Side-chain choices for a minibinder against a hemerythrin-like protein

A tyrosine sits on one helix of our target, with a valine one turn before it and a tryptophan one turn after. With its broad ring and polar tip, it could accommodate several kinds of partner. The target is a hemerythrin-like domain-containing protein from Pseudomonadota, and the binder is a helical miniprotein of 91 residues.

The target sequence, which may be one domain of the protein, is: MQKTSELIWQDAQHQVLFEILDDIRKPDSGTAVIQRLLEYTQTHFTLEERYMELVNFPGREVHIRAHDHFRDEIEKLLMHDQQYDALFMGVISTYLTEWLKRHVLGIDKDLEAFILASSVK

The starting binder is: RRAAVLAAIRSARSPRLRQKYYAIYGFFLSGAGDDGDELARRLERLENFPEHAARDPDFAFKVDFLQRVPGASEAEIKSLARGLRDVVRAQ

Predicted structure:
């Protein structure tokens, strides 16, 4: 994935998320990779939400709601006992990757800009 | 009810058709569990998606995604949703 943020920590964590999404496509993937995605998503969103509080980000409520929706989508996939086949895993990876791209290149840019303009580093 | 839907999907003749069915299942049905009324409600929303897409941006994104990957037309989405709803109601 091309660079997503001038904040080194944010871009690095975005790249990890995209790497996990690519791992979902691999032949021996399963719910373990989706679970890893969920766990890293929570780690990443927690850090962003701490920055939102530190900088008093005015878009905080809307941004957290977007985070909650993404986690909910991943959790729905884990509620299913059935082993997904490769065709479905490919669709899941593509869908979540497109959602994450829209988020990262969309409302995350507002948060990035606000943090860069702040005294918090 | 969920098992019957998944069995119908697995019986689809082509991998491309199965991919479309699996996308519908994953995006719209997976959160309903085995609740037949909820499965039917979600499929009915999908059968009438232009009206629901106008009011629900998340729903609109998922329907737009289906039309690009795996590439199901509006008519095809409605037809597939109707077929799955018939499976649910036959239970």
């Amino acid at each position: 994935m091309q660079k997503t943020s001038e904040l080194i920590w944010q871009d690095a964590q975005h790249q990890v998320l995209f790497e996990i999404l690519d791992d979902i496509r691999k032949p021996d993937s399963g719910t373990a990779v989706i679970q890893r995605l969920l766990e890293y998503t929570q780690t990443h969103f927690t850090l962003e939400e701490r920055y939102m509080e530190l900088v008093n980000f005015p878009g905080r409520e809307v941004h957290i709601r977007a985070h909650d929706h993404f986690r909910d989508e991943i959790e729905k996939l884990l509620m299913h006992d059935q082993q997904y086949d490769a065709l479905f895993m490919g669709v899941i990876s593509t869908y979540l990757t497109e959602w994450l791209k829209r988020h990262v290149l969309g409302i995350d840019k507002d948060l990035e800009a606000f943090i860069l303009a702040s005294s918090v580093k | 009810r969920r098992a019957a839907v998944l069995a119908a999907i697995r019986s689809a003749r082509s991998p491309r058709l199965r991919q479309k069915y699996y996308a519908i299942y994953g995006f719209f049905l997976s959160g309903a569990g085995d609740d037949g009324d909820e499965l039917a409600r979600r499929l009915e929303r999908l059968e009438n998606f232009p009206e629901h897409a106008a009011r629900d941006p998340d729903f609109a994104f998922k329907v737009d995604f289906l039309q690009r990957v795996p590439g199901a037309s509006e008519a095809e989405i409605k037809s597939l949703a109707r077929g799955l709803r018939d499976v649910v109601r036959a239970q």

Every structure and every verdict on binding here comes from computation, and none from experiment. Each candidate is built on the working design, the best so far, and compared with it. We begin with a binder that cannot be placed on the target with confidence.

What happens if Q19E turns an amide on the binder's second helix into an acid? Predicted binding is weaker. The substitution adds a negative charge with little change in shape, but neither version has a reliable placement, so no contact explains the loss.

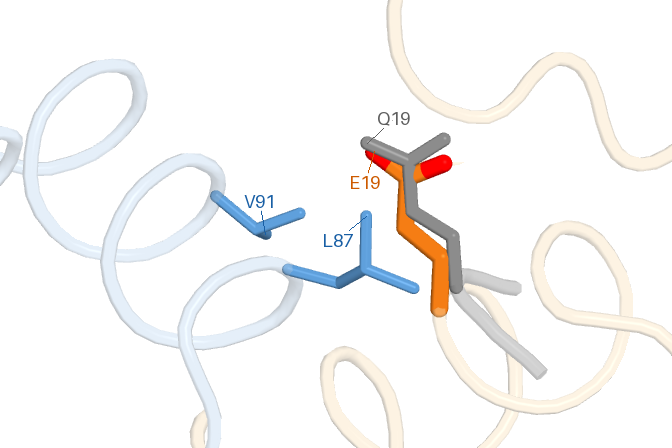
Q19E is shown near target L87 and V91, with the old side chain in gray, the new one in orange and target residues in blue. Dashes in these pictures mark polar contacts in a single prediction; the discussion ignores those that don't recur across predictions.

Does R68K, exchanging one positive side chain for another on the binder's fourth helix, make a difference? It weakens predicted binding. Lysine offers fewer hydrogen bonds than arginine, though with both poses uncertain we cannot say that this is the cause.

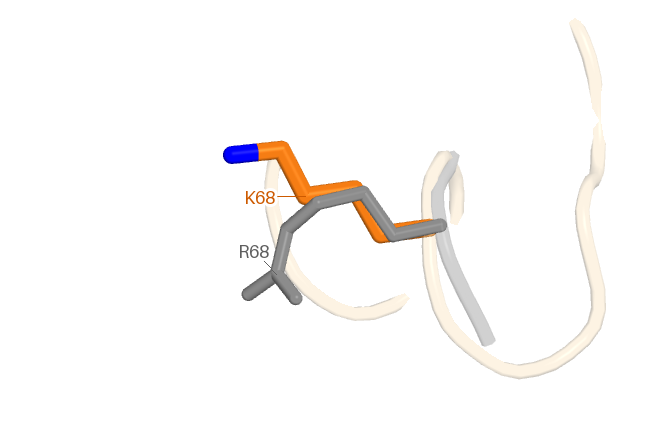
R68K is shown with the old binder laid onto the new pose and no target residue close enough to draw.

How about Y22V, on the binder's second helix? This candidate is predicted to bind more weakly. A large ring and its hydroxyl give way to a small branched side chain less suited to helices. Either change could matter, but there are no trustworthy contacts to consult.

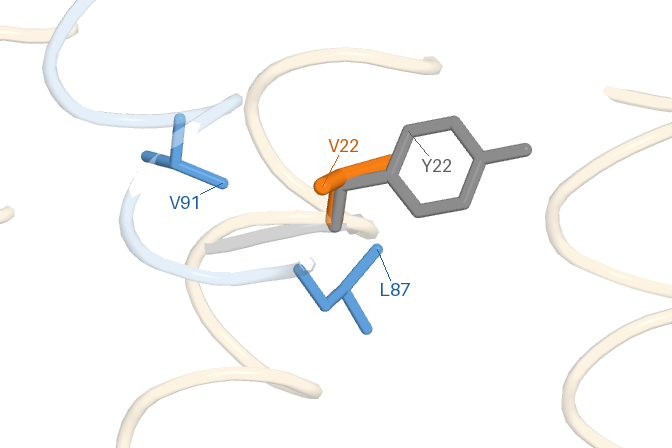
Y22V appears with target L87 and V91, the old binder overlaid on the new pose.

Further along that helix, what does F27N do? Weaker binding is predicted. Polar asparagine takes away a hydrophobic surface, a plausible cost, although the binder finds no settled position before or after.

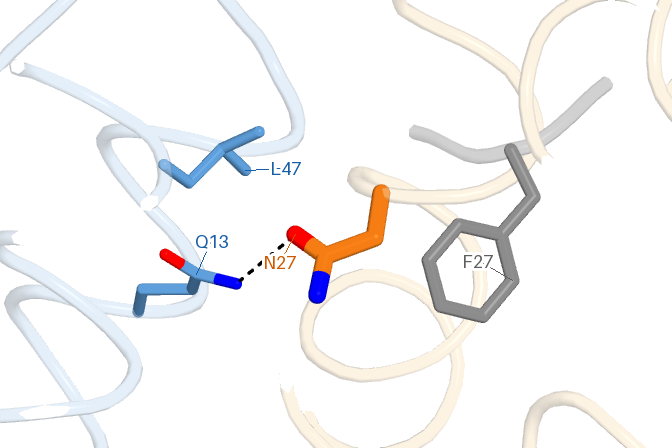
F27N appears with target Q13 and L47, the old binder overlaid on the new pose.

What if F61I replaces a ring on the binder's fourth helix with a branched hydrocarbon? Modelled binding comes out weaker. Both residues are hydrophobic, so size or shape may count here, but the placements are too doubtful to show how.

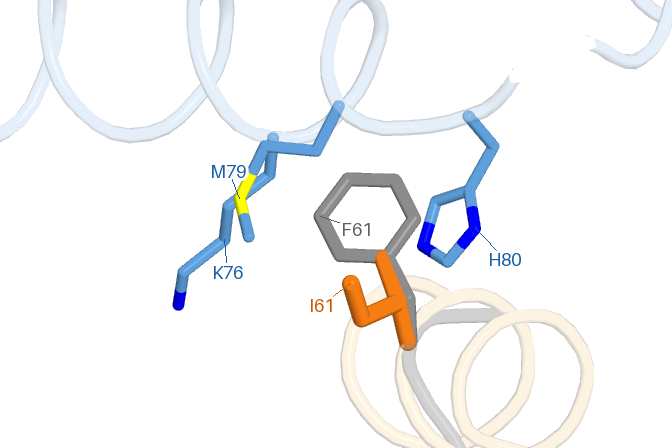
F61I appears with target K76, M79 and H80, the old binder overlaid on the new pose.

What would you expect from P15V, early in the binder's second helix? Predicted binding is about the same. Valine lifts proline's constraint on the backbone, yet the pose remains unresolved, and the working design keeps proline.

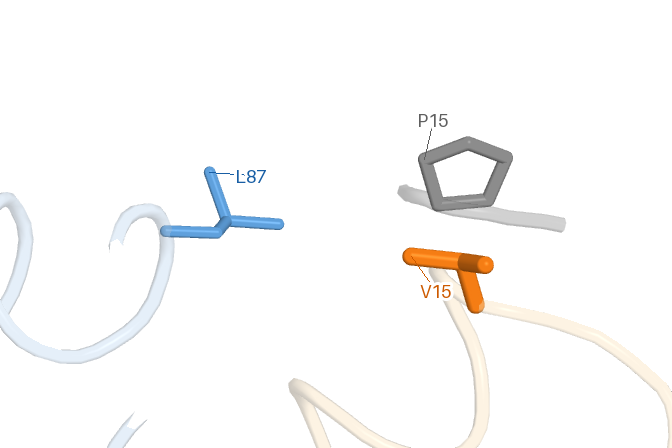
P15V is shown beside target L87.

How does R2V, removing a positive charge from the binder's first helix, fare? It leaves predicted binding essentially level. Neither version docks convincingly, so there are no contacts to compare.

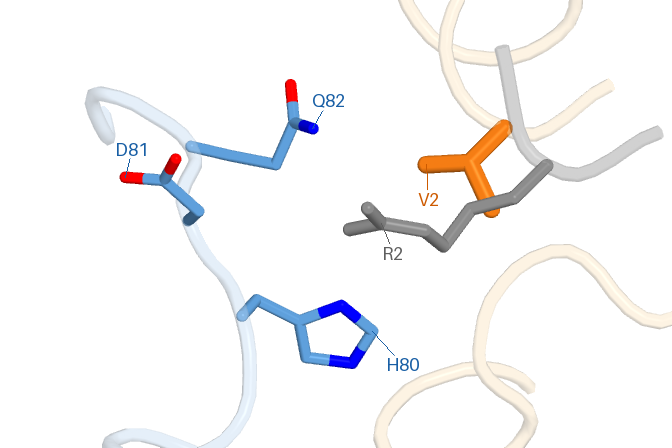
R2V is shown with target H80, D81 and Q82.

And R2K, which keeps the charge at that position? Again the prediction hardly moves, and the placement stays uncertain. Arginine, valine and lysine fare alike in this background, and the starting sequence remains the working design.

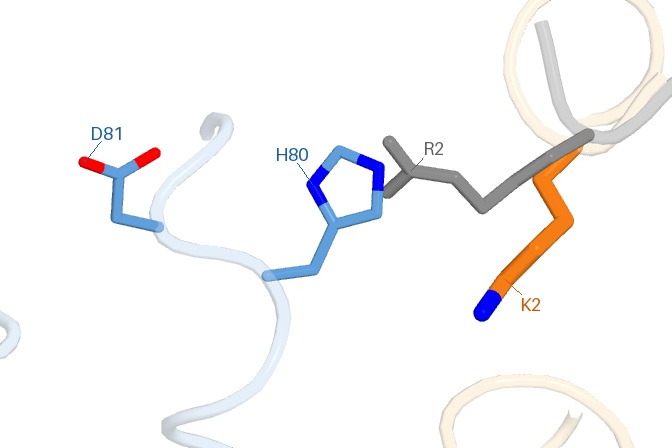
R2K is shown with target H80 and D81.

What does F27L do on the binder's second helix? Predicted binding is far stronger. Where there was no reliable pose, there is now a defined one, with binder L27 resting against target Y95, the tyrosine we began with. Since asparagine did worse than phenylalanine, a reasonable inference is that this spot suits a hydrophobic side chain, and that leucine fits it better than a rigid ring. F27L is carried forward.

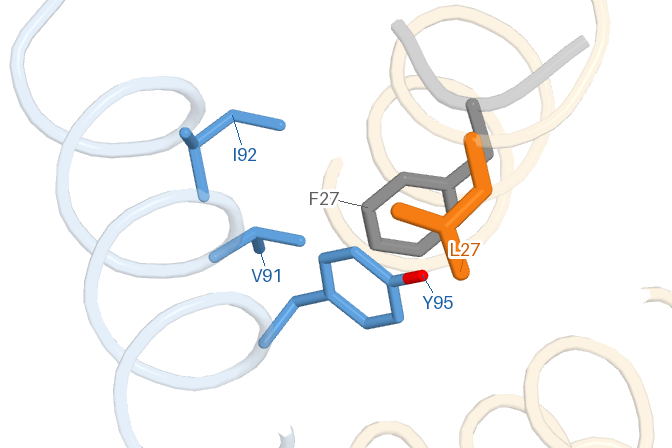
F27L is shown with target V91, I92 and Y95.

What follows when R10A shortens a side chain on the binder's first helix? Predicted binding is little changed. The arginine only grazes target Q82 and Q83, and alanine makes no lasting contact. A hydrogen bond from binder D58 to target H69 also disappears, suggesting that neither interaction carries much weight. The working design keeps R10.

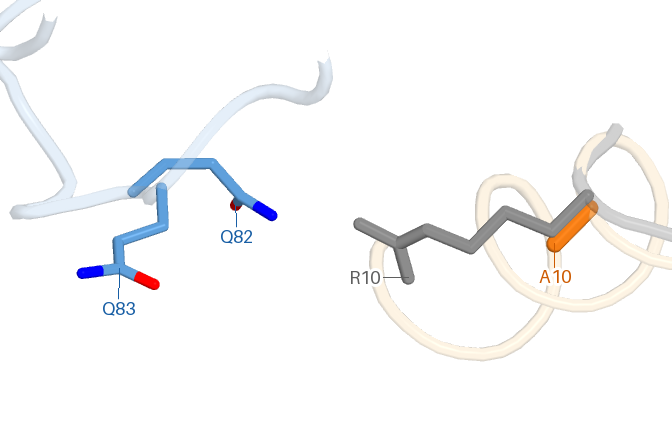
R10A is shown with target Q82 and Q83.

How does the binder respond to R18H, on its second helix? Its predicted binding is far weaker. R18 merely brushes target L87, yet with histidine the complex loses its dependable pose. So light a contact does not explain so large a loss.

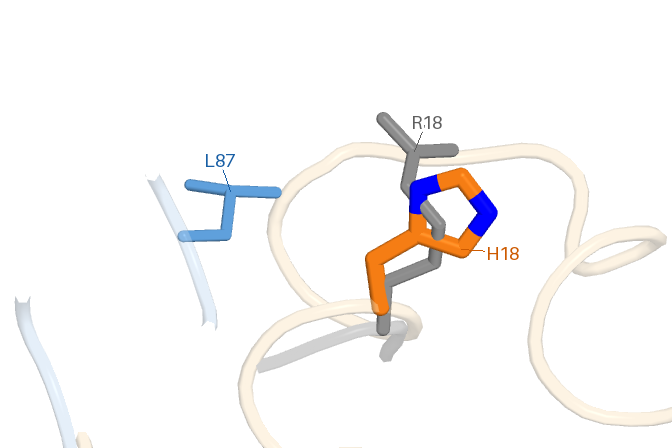
R18H is shown beside target L87.

What does Q19E do now that the binder carries L27? This time predicted binding is stronger. Glutamate lies against target L87 and V91 just as glutamine does, while hydrogen bonds from binder Y25 to target H80 and from binder D58 to target H69 are lost. These contacts do not account for the gain, but notice that one substitution can have opposite effects in two backgrounds. Q19E joins F27L in the working design.

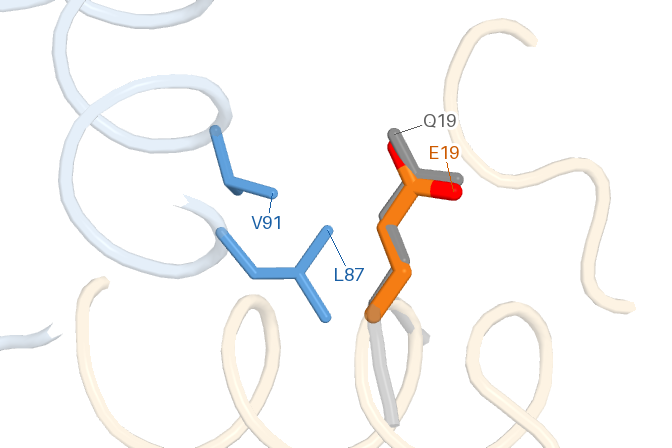
Q19E is shown with target L87 and V91.

What about a large aromatic side chain on the binder's second helix, through R18W? Far weaker binding is predicted. Tryptophan, like arginine, only skims target L87, and elsewhere binder R2 loses its packing against target H80. As both ring replacements do badly, arginine's charge or flexibility may matter in a way its direct contact does not reveal.

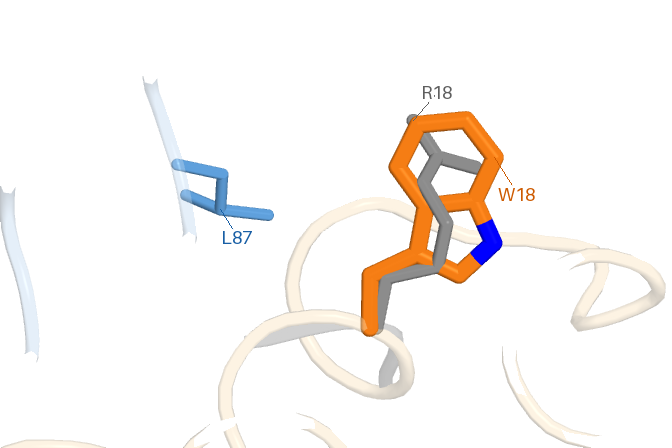
R18W is shown beside target L87.

Does A23T, adding a little bulk to the same helix, shift the result? Predicted binding stays about where it was. Threonine packs against target V91, which alanine scarcely reaches, but binder E19 and F65 lose their packing with V91, and binder V69 with target T94. The gain and losses may cancel, and A23 stays.

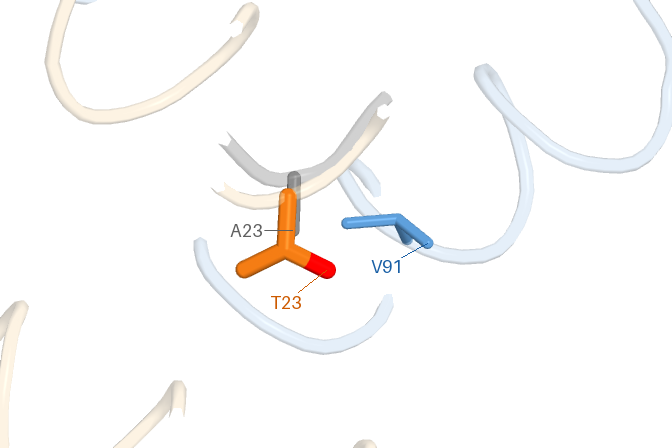
A23T is shown beside target V91.

What happens with F65L, on the binder's fourth helix? Modelled binding is much weaker. F65 spreads across target V91, T94, Y95 and E98, whereas the leucine candidate cannot be placed reliably. The broad ring probably covers a stretch of helix that leucine cannot. Compare binder position 27, where the same exchange goes the other way.

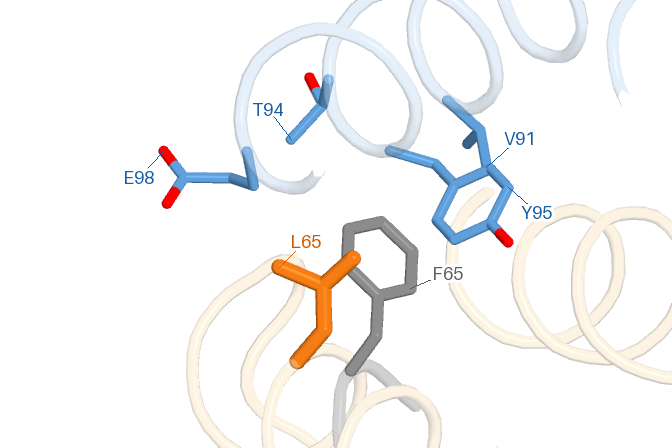
F65L is shown with target V91, T94, Y95 and E98.

Binder E19 faces hydrophobic residues, so what does E19M do? It makes predicted binding far weaker. Glutamate sits against target L87 and V91, but with methionine no convincing pose remains. With L27 present, both glutamine and glutamate support a pose, so a polar tip may be useful here, although the contacts leave the reason open.

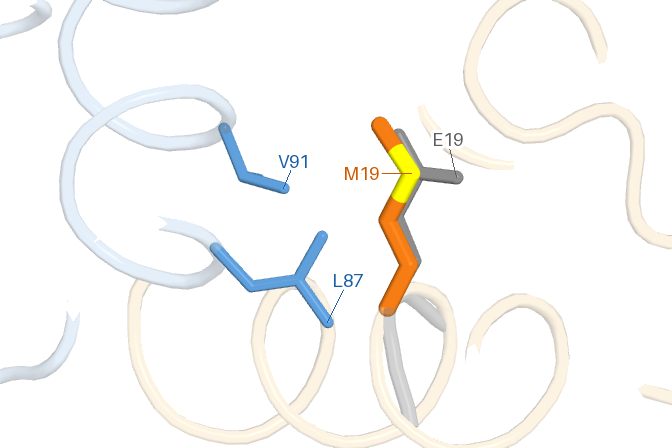
E19M appears with target L87 and V91, the variant laid onto the earlier design's pose.

How does F61Q, putting an amide on the binder's fourth helix, turn out? The candidate is predicted to bind far more weakly. F61 nestles against target Y95, E98, W99 and R102, while glutamine makes only glancing contact with W99 and R102. Binder R68 also comes close to the like-charged target R102, though a similar pairing of binder R42 with target K76 goes away. Given that isoleucine also did worse, this patch seems to prefer an aromatic ring.

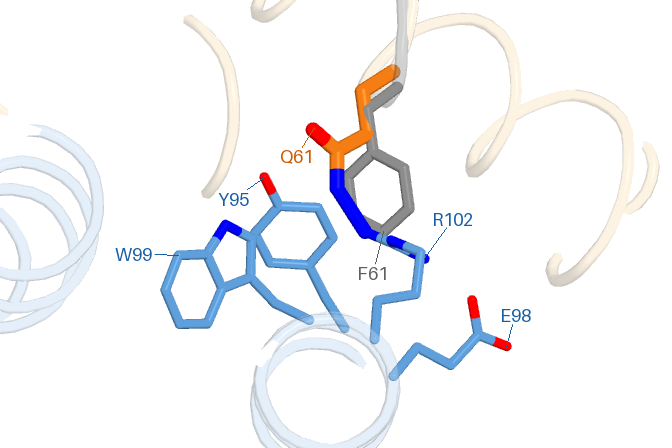
F61Q is shown with target Y95, E98, W99 and R102.

What comes of S30I, toward the end of the binder's second helix? Predicted binding is stronger. Serine hardly reaches target K76, L77 and H80, whereas isoleucine presses against K76, L77 and Y84. The larger nonpolar side chain likely buries surface on the leucine, the tyrosine ring and the lysine's hydrocarbon stem. S30I is kept.

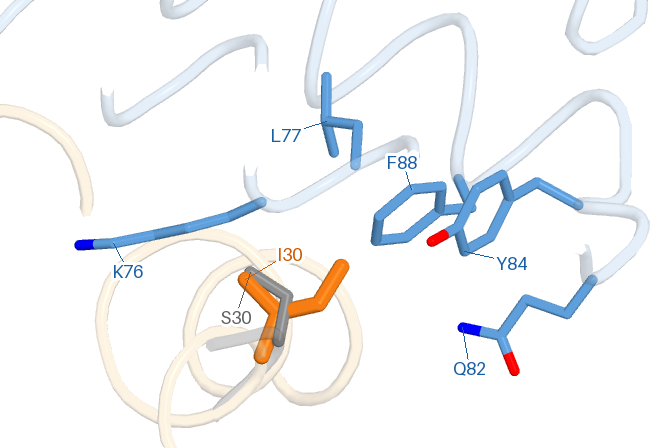
S30I is shown with target K76, L77, Q82, Y84 and F88.

The best design overall is therefore Q19E+F27L+S30I, with a confidently modelled interface and far stronger predicted binding than the start. Its sequence is: RRAAVLAAIRSARSPRLREKYYAIYGLFLIGAGDDGDELARRLERLENFPEHAARDPDFAFKVDFLQRVPGASEAEIKSLARGLRDVVRAQ

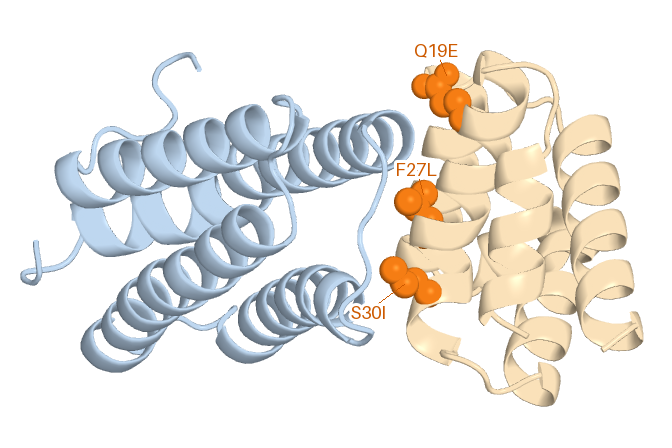
The whole final complex is shown with the target in pale blue, the binder in pale orange and the side chains that differ from the start as orange spheres.

So what does this target want from a binder? The predictions favor hydrophobic packing around target Y95, with shapes matched to each spot: leucine at binder position 27, and phenylalanines at 61 and 65. They also favor isoleucine at binder position 30, against target K76, L77 and Y84, and, once L27 is present, glutamate at 19, beside target V91. Binder Y22 extends the interface, hydrogen bonding to target D85 and lying against D85, L87 and F88.

Polar partners surround this core in the final model. Binder K62 and R68 form salt bridges with target E73 and E98 respectively, and binder R2 rests on target H80 and hydrogen bonds to Q82, though the candidates do not establish what each of these contacts is worth. Arginine is also favored at binder position 18, despite its slight contact.

The predictions argue against smaller or polar replacements for the binder's rings at 61 and 65, valine at 22, asparagine or phenylalanine at 27, lysine at 68, and histidine or tryptophan at 18. They also disfavor methionine at 19, so a hydrophobic neighbor on the target is not by itself a reason to choose a hydrophobic side chain.